Client: The target is the protein component of bacterial ribonuclease P.

Target sequence: MTPSVLTRRADFLAANRGLRVARPGFVLLARPNDGAGMRYGITVTKKIGNAVVRNRMKRRFRELLRAALPEHGLPDHDHVLIGREGGVERDFAQLADELDIALQRVADGKGERPRRPRRGDRTSGKAAGKGGA

Starting binder: MSEEERLDAFYDEMERIAESILRRARRRYGSRLSEDEVGDVAKRAAEREARRLRRDEGLSDEQIEAFERIFDQHNDMGED

Consultant: The structures and binding effects here are all computed estimates, with no experiment behind them.

Client: The first step is D to R at position 80, where the binder's loop aspartate grazes target R9. Does the variant retain less predicted affinity than the starting design?

Consultant: No, it is predicted to retain about the same, so the start remains the working design. In a shifted pose, the arginine hydrogen-bonds to the backbone of target I42 but sits near the target's positive K58, effects that may cancel.

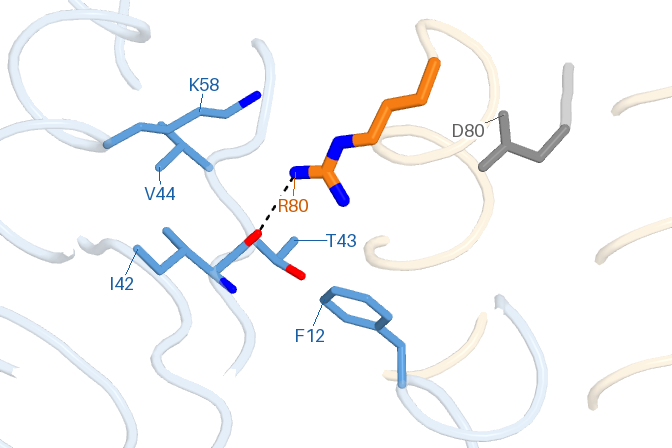
D to R at position 80, old binder overlaid on the new pose, with the old side chain gray, the new orange, and target residues including I42 and K58 blue. Dashes in these pictures mark polar contacts in a single prediction; the discussion ignores those that don't recur across predictions.

Client: Next is Q to M at position 73 in helix 3. The glutamine rests against target L13 and T43 and hydrogen-bonds to N16. If built, would this beat the working design?

Consultant: Most likely, yes, and it carries forward. Methionine gives up the hydrogen bond, keeps the packing and adds target F12, while binder D76 gains a salt bridge to target K58. A nonpolar side chain probably suits this largely hydrophobic patch.

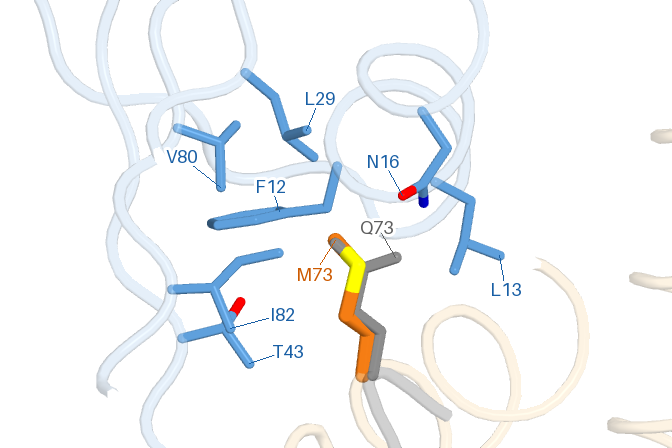
Q to M at position 73, with target F12, L13, N16 and T43.

Client: Say whether E to R at position 57 hurts or helps. This helix 2 glutamate only skims target T123, S124 and K126.

Consultant: Neither, by prediction, so glutamate stays. Arginine merely brushes target R122, T123 and S124, perhaps too loosely for its charge to matter.

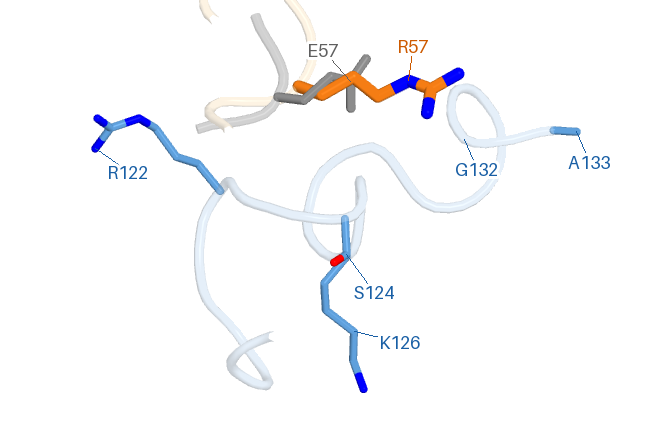
E to R at position 57, with target R122, S124 and K126.

Client: This step combines Y to L at position 11, K to H at position 43 and G to P at position 78. The tyrosine touches target N16, R17 and P114, the lysine has no steady partner, and the glycine's backbone hydrogen-bonds to target R9. Does the variant retain less modeled affinity?

Consultant: No, it is predicted to hold far more, and all three substitutions join the working design. The pose shifts: leucine keeps only target R17, histidine lies against target K46 and K47, and proline makes no lasting contact. Binder D72 also gains a hydrogen bond to target T45. The new helix 2 contacts may help, but no single substitution can be credited.

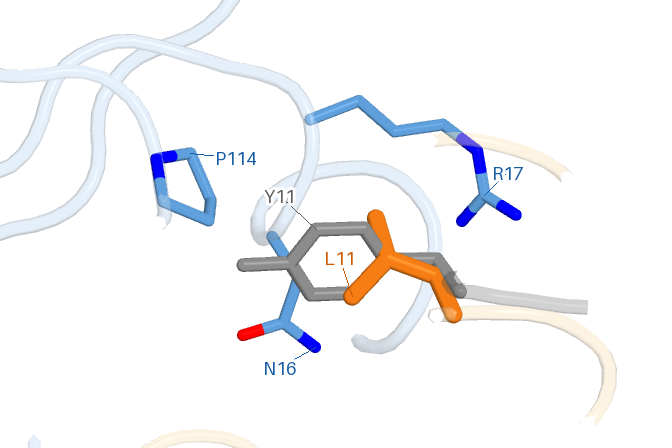
Y to L at position 11, with target N16, R17 and P114.

Client: Now take E to T at position 57, G to N at position 58 and M to F at position 77. Only the methionine has steady contacts, with target R8 and R9. Would this be expected to beat the working design?

Consultant: Probably not; it is predicted to fall far short. Phenylalanine meets target R9, F12 and T43, while the other two contact little or nothing. Binder D36 loses its bonds to target K46 and R54, a possible cause, though the substitutions can't be separated.

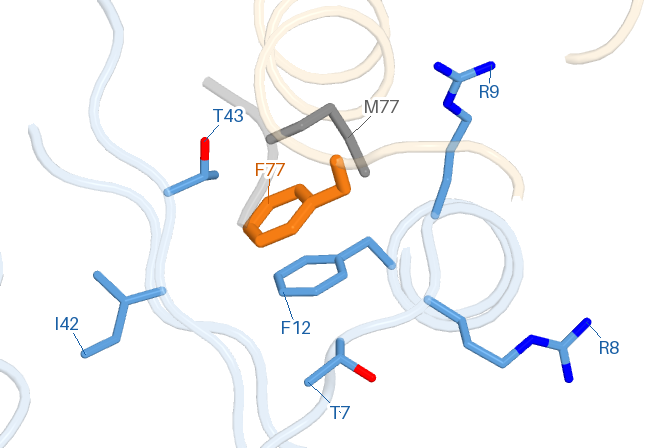
M to F at position 77, with target R8, R9, F12 and T43.

Client: Does L to V at position 11, where the helix 1 leucine leans on target R17, hurt or help?

Consultant: It hurts predicted binding badly. Valine touches target N16 and R17, but the pose moves, and binder D36 and D40 lose bonds to target K46. Shorter and branched near the backbone, valine may seat this helix less well.

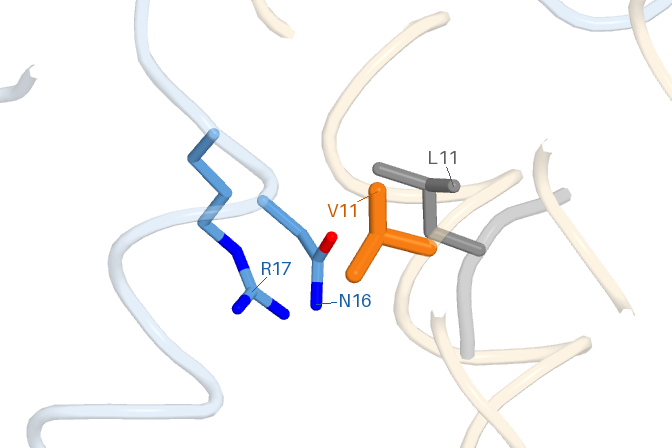
L to V at position 11, with target N16 and R17.

Client: With G to S at position 39, replacing a helix 2 glycine that just reaches target K46, is less affinity predicted?

Consultant: Yes, the modeled affinity is lower. Serine presses against target K46, possibly crowding a lysine that neighboring binder residues already hold.

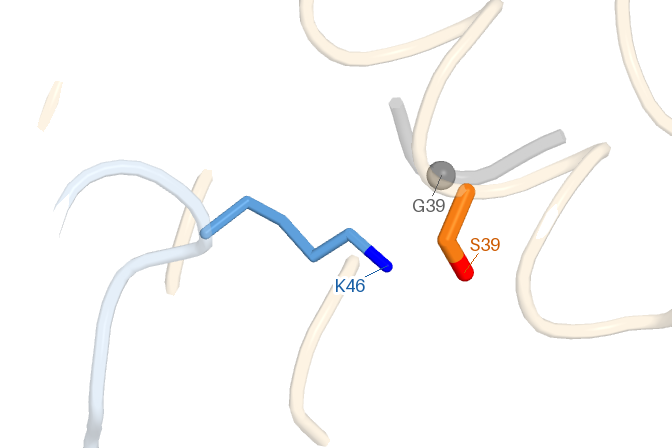
G to S at position 39, with target K46.

Client: Consider E to L at position 3, E to D at position 15 and E to W at position 57. Binder E3 pairs with target R116, E15 pairs with target R17 and touches L13, and binder E57 is unengaged. Would this outdo the working design?

Consultant: Probably not; it is expected to be far weaker. No reliable pose emerges, so the new contacts are unknown. Disturbing two salt bridges at once is a plausible cause.

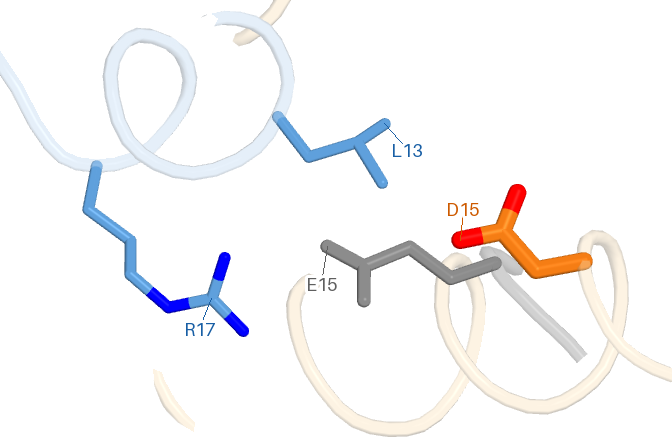
E to D at position 15, overlaid on the earlier pose, with target L13 and R17.

Client: And E to F at position 15 alone, replacing that same partner of target L13 and R17: does it hurt or help?

Consultant: It hurts greatly in the predictions. Phenylalanine still touches target L13 but cannot form the salt bridge to R17, and several helix 2 contacts with target K46 disappear. Packing apparently cannot replace the charge here.

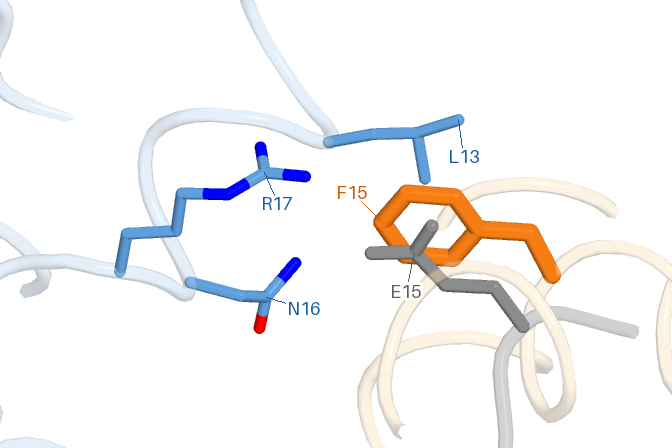
E to F at position 15, with target L13, N16 and R17.

Client: Next come D to K at position 36, E to D at position 65 and E to Y at position 79. Binder D36 forms salt bridges with target K46 and R54, binder E65 pairs with target R20, and binder E79 has no regular partner. Does this retain less computed affinity?

Consultant: Yes, far less is predicted, and the pose is too uncertain to read. Placing lysine beside two positive target residues could cause repulsion, though the other substitutions may contribute.

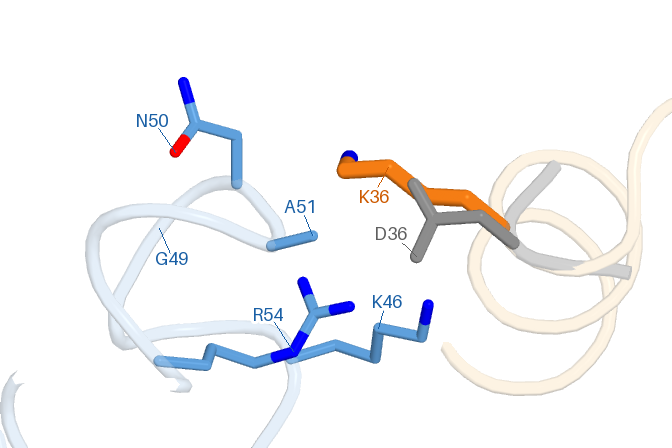
D to K at position 36, overlaid on the earlier pose, with target K46 and R54.

Client: E to M at position 3 replaces the salt-bridge partner of target R116. Once built, would it beat the working design?

Consultant: Probably not; they'd be about even, and glutamate stays. Methionine lies along target R116, so packing may make up for the lost charge pair.

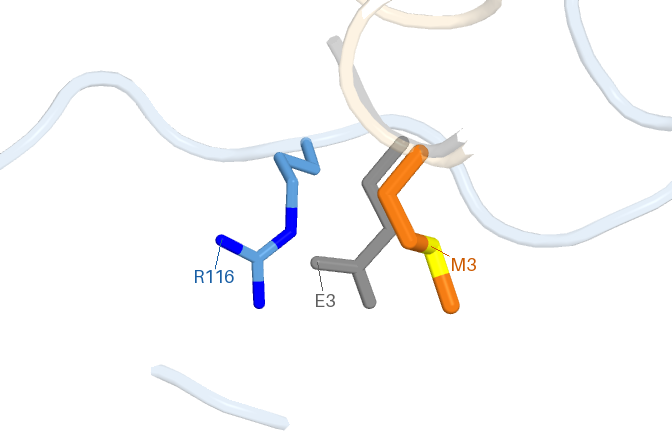
E to M at position 3, with target R116.

Client: Say whether P to N at position 78 hurts or helps. This loop proline has no stable target contact.

Consultant: It hurts computed binding severely. Asparagine has no stable contact either, so the contacts don't explain it. Proline's rigidity might help shape the loop.

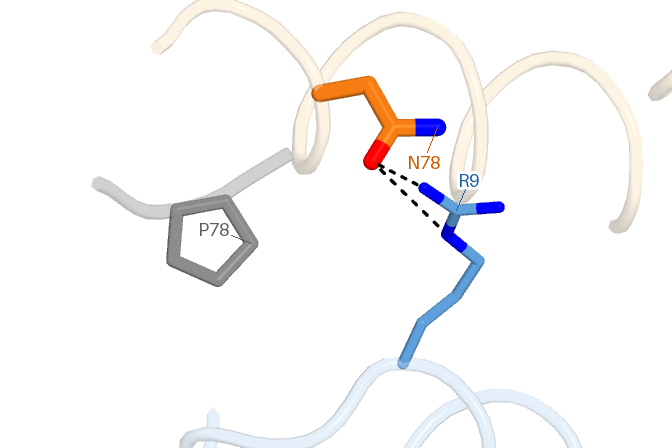
P to N at position 78, old binder overlaid on the new pose, with target R9.

Client: This step has D to E at position 36, G to S at position 58 and M to F at position 73. The aspartate holds target K46 and R54, the glycine is free, and the methionine touches target F12, L13, N16 and T43. Is the expected affinity lower?

Consultant: Yes, much lower by prediction. Glutamate keeps the aspartate's bonds, serine makes glancing contacts, and phenylalanine trades target N16 for V80 and I82. The contacts offer no clear explanation, though the larger side chains might fit less comfortably.

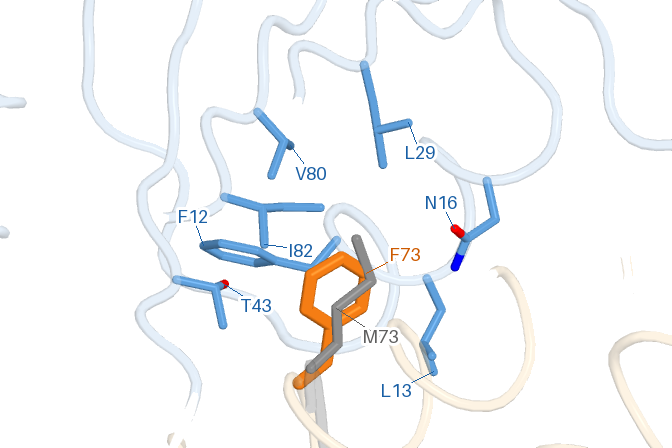
M to F at position 73, with target F12, L13, T43, V80 and I82.

Client: Would D to E at position 72 improve on the working design? This helix 3 aspartate touches and hydrogen-bonds to target T45.

Consultant: Probably not; it would fall short. Glutamate keeps the packing but loses the hydrogen bond, presumably because its extra carbon misplaces the carboxylate.

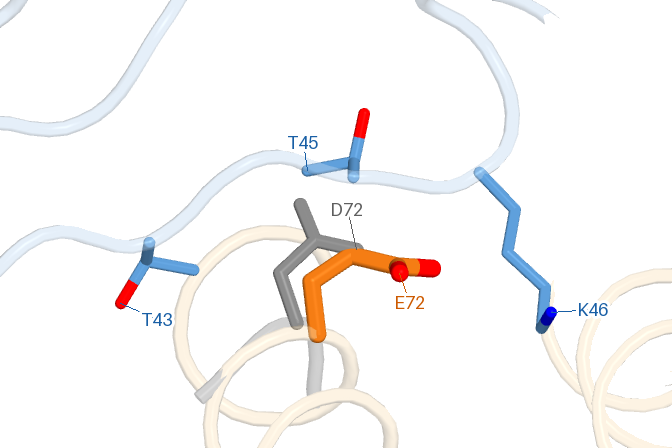
D to E at position 72, with target T43, T45 and K46.

Client: Does I to R at position 70 hurt or help? The helix 3 isoleucine lightly brushes target L13 and N16.

Consultant: It is expected to hurt a great deal, and no dependable pose results. A long, positive side chain may be unwelcome against so basic a target.

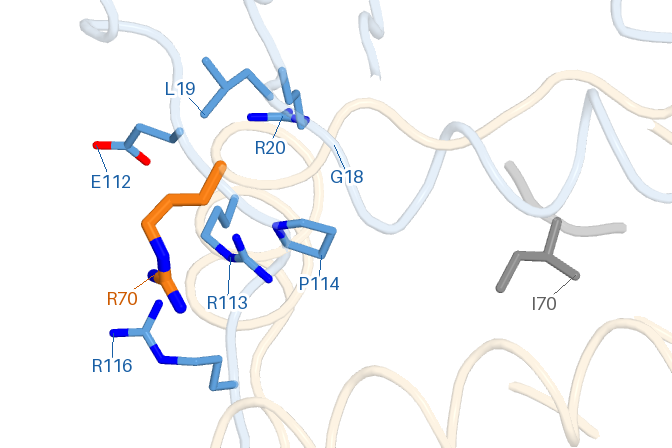
I to R at position 70, overlaid on the earlier pose, with target R20, R113 and R116.

Client: With H to V at position 74, where the helix 3 histidine sits against target R9 and L13, does the binder retain less modeled affinity?

Consultant: No, it is predicted to hold more, and this becomes the working design. Valine packs against target R9 and hydrogen-bonds to it through the backbone. Binder E19 gains a salt bridge to that arginine, while binder R26 no longer sits close to it. The smaller side chain may let target R9 find better partners.

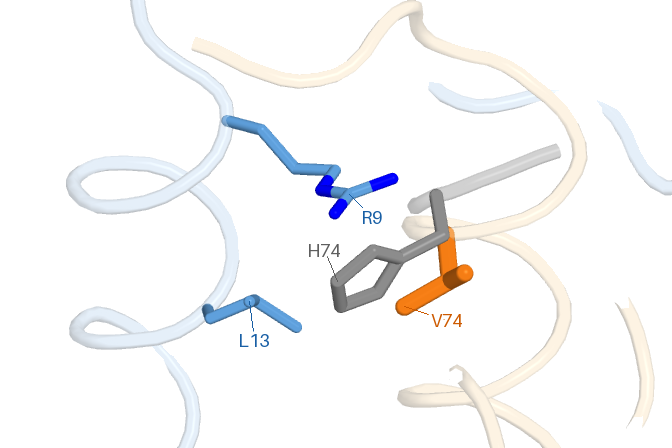
H to V at position 74, with target R9 and L13.

Client: Take R to F at position 6, L to W at position 59 and V to Y at position 74. The arginine hydrogen-bonds to target P117's backbone near R119, the leucine touches target R122, and the valine holds target R9. If built, would this be expected to surpass the working design?

Consultant: Probably not; it is predicted to fall far behind. Phenylalanine meets target R116 and P117, tryptophan scarcely reaches R119, and tyrosine keeps R9 while adding L13. Losing packing on target R122 and binder E19's salt bridge may matter, but no substitution can be singled out.

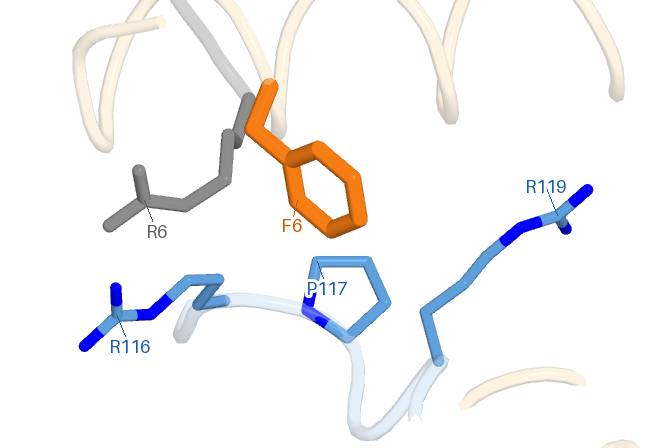
R to F at position 6, with target R116, P117 and R119.

Client: Which design is best overall?

Consultant: The one combining Y to L at position 11, K to H at position 43, Q to M at position 73, H to V at position 74 and G to P at position 78. It is predicted to bind far better than the start, with a confidently modeled interface.

Final binder: MSEEERLDAFLDEMERIAESILRRARRRYGSRLSEDEVGDVAHRAAEREARRLRRDEGLSDEQIEAFERIFDMVNDMPED

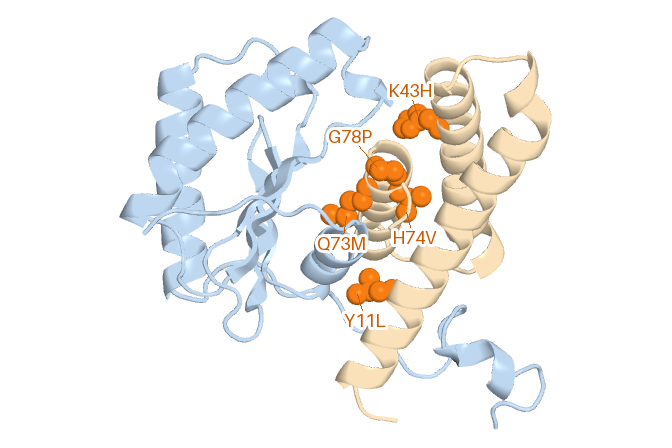
The final complex, target pale blue and binder pale orange, with side chains that differ from the start as orange spheres.

Client: What does this target want from a binder?

Consultant: The predictions favor acidic side chains facing its positive residues: binder D8, D12 and E15 at target R17, binder E19 at target R9, binder D36 and D40 at target K46, and binder D76 at target K58. They also favor flexible, nonpolar methionine at binder position 73 against target F12 and L13, compact valine at 74, and short aspartate at 72 for the hydrogen bond to target T45.

Elsewhere on the binder, they support keeping leucine at 11, glycine at 39, isoleucine at 70 and proline at 78, while histidine at 43 has support only as part of a combination. They argue against removing the charge at 15 or adding positive charge at 70, and possibly at 36. No variant that adds F, Y or W improves predicted binding, even when the ring reaches more of the target.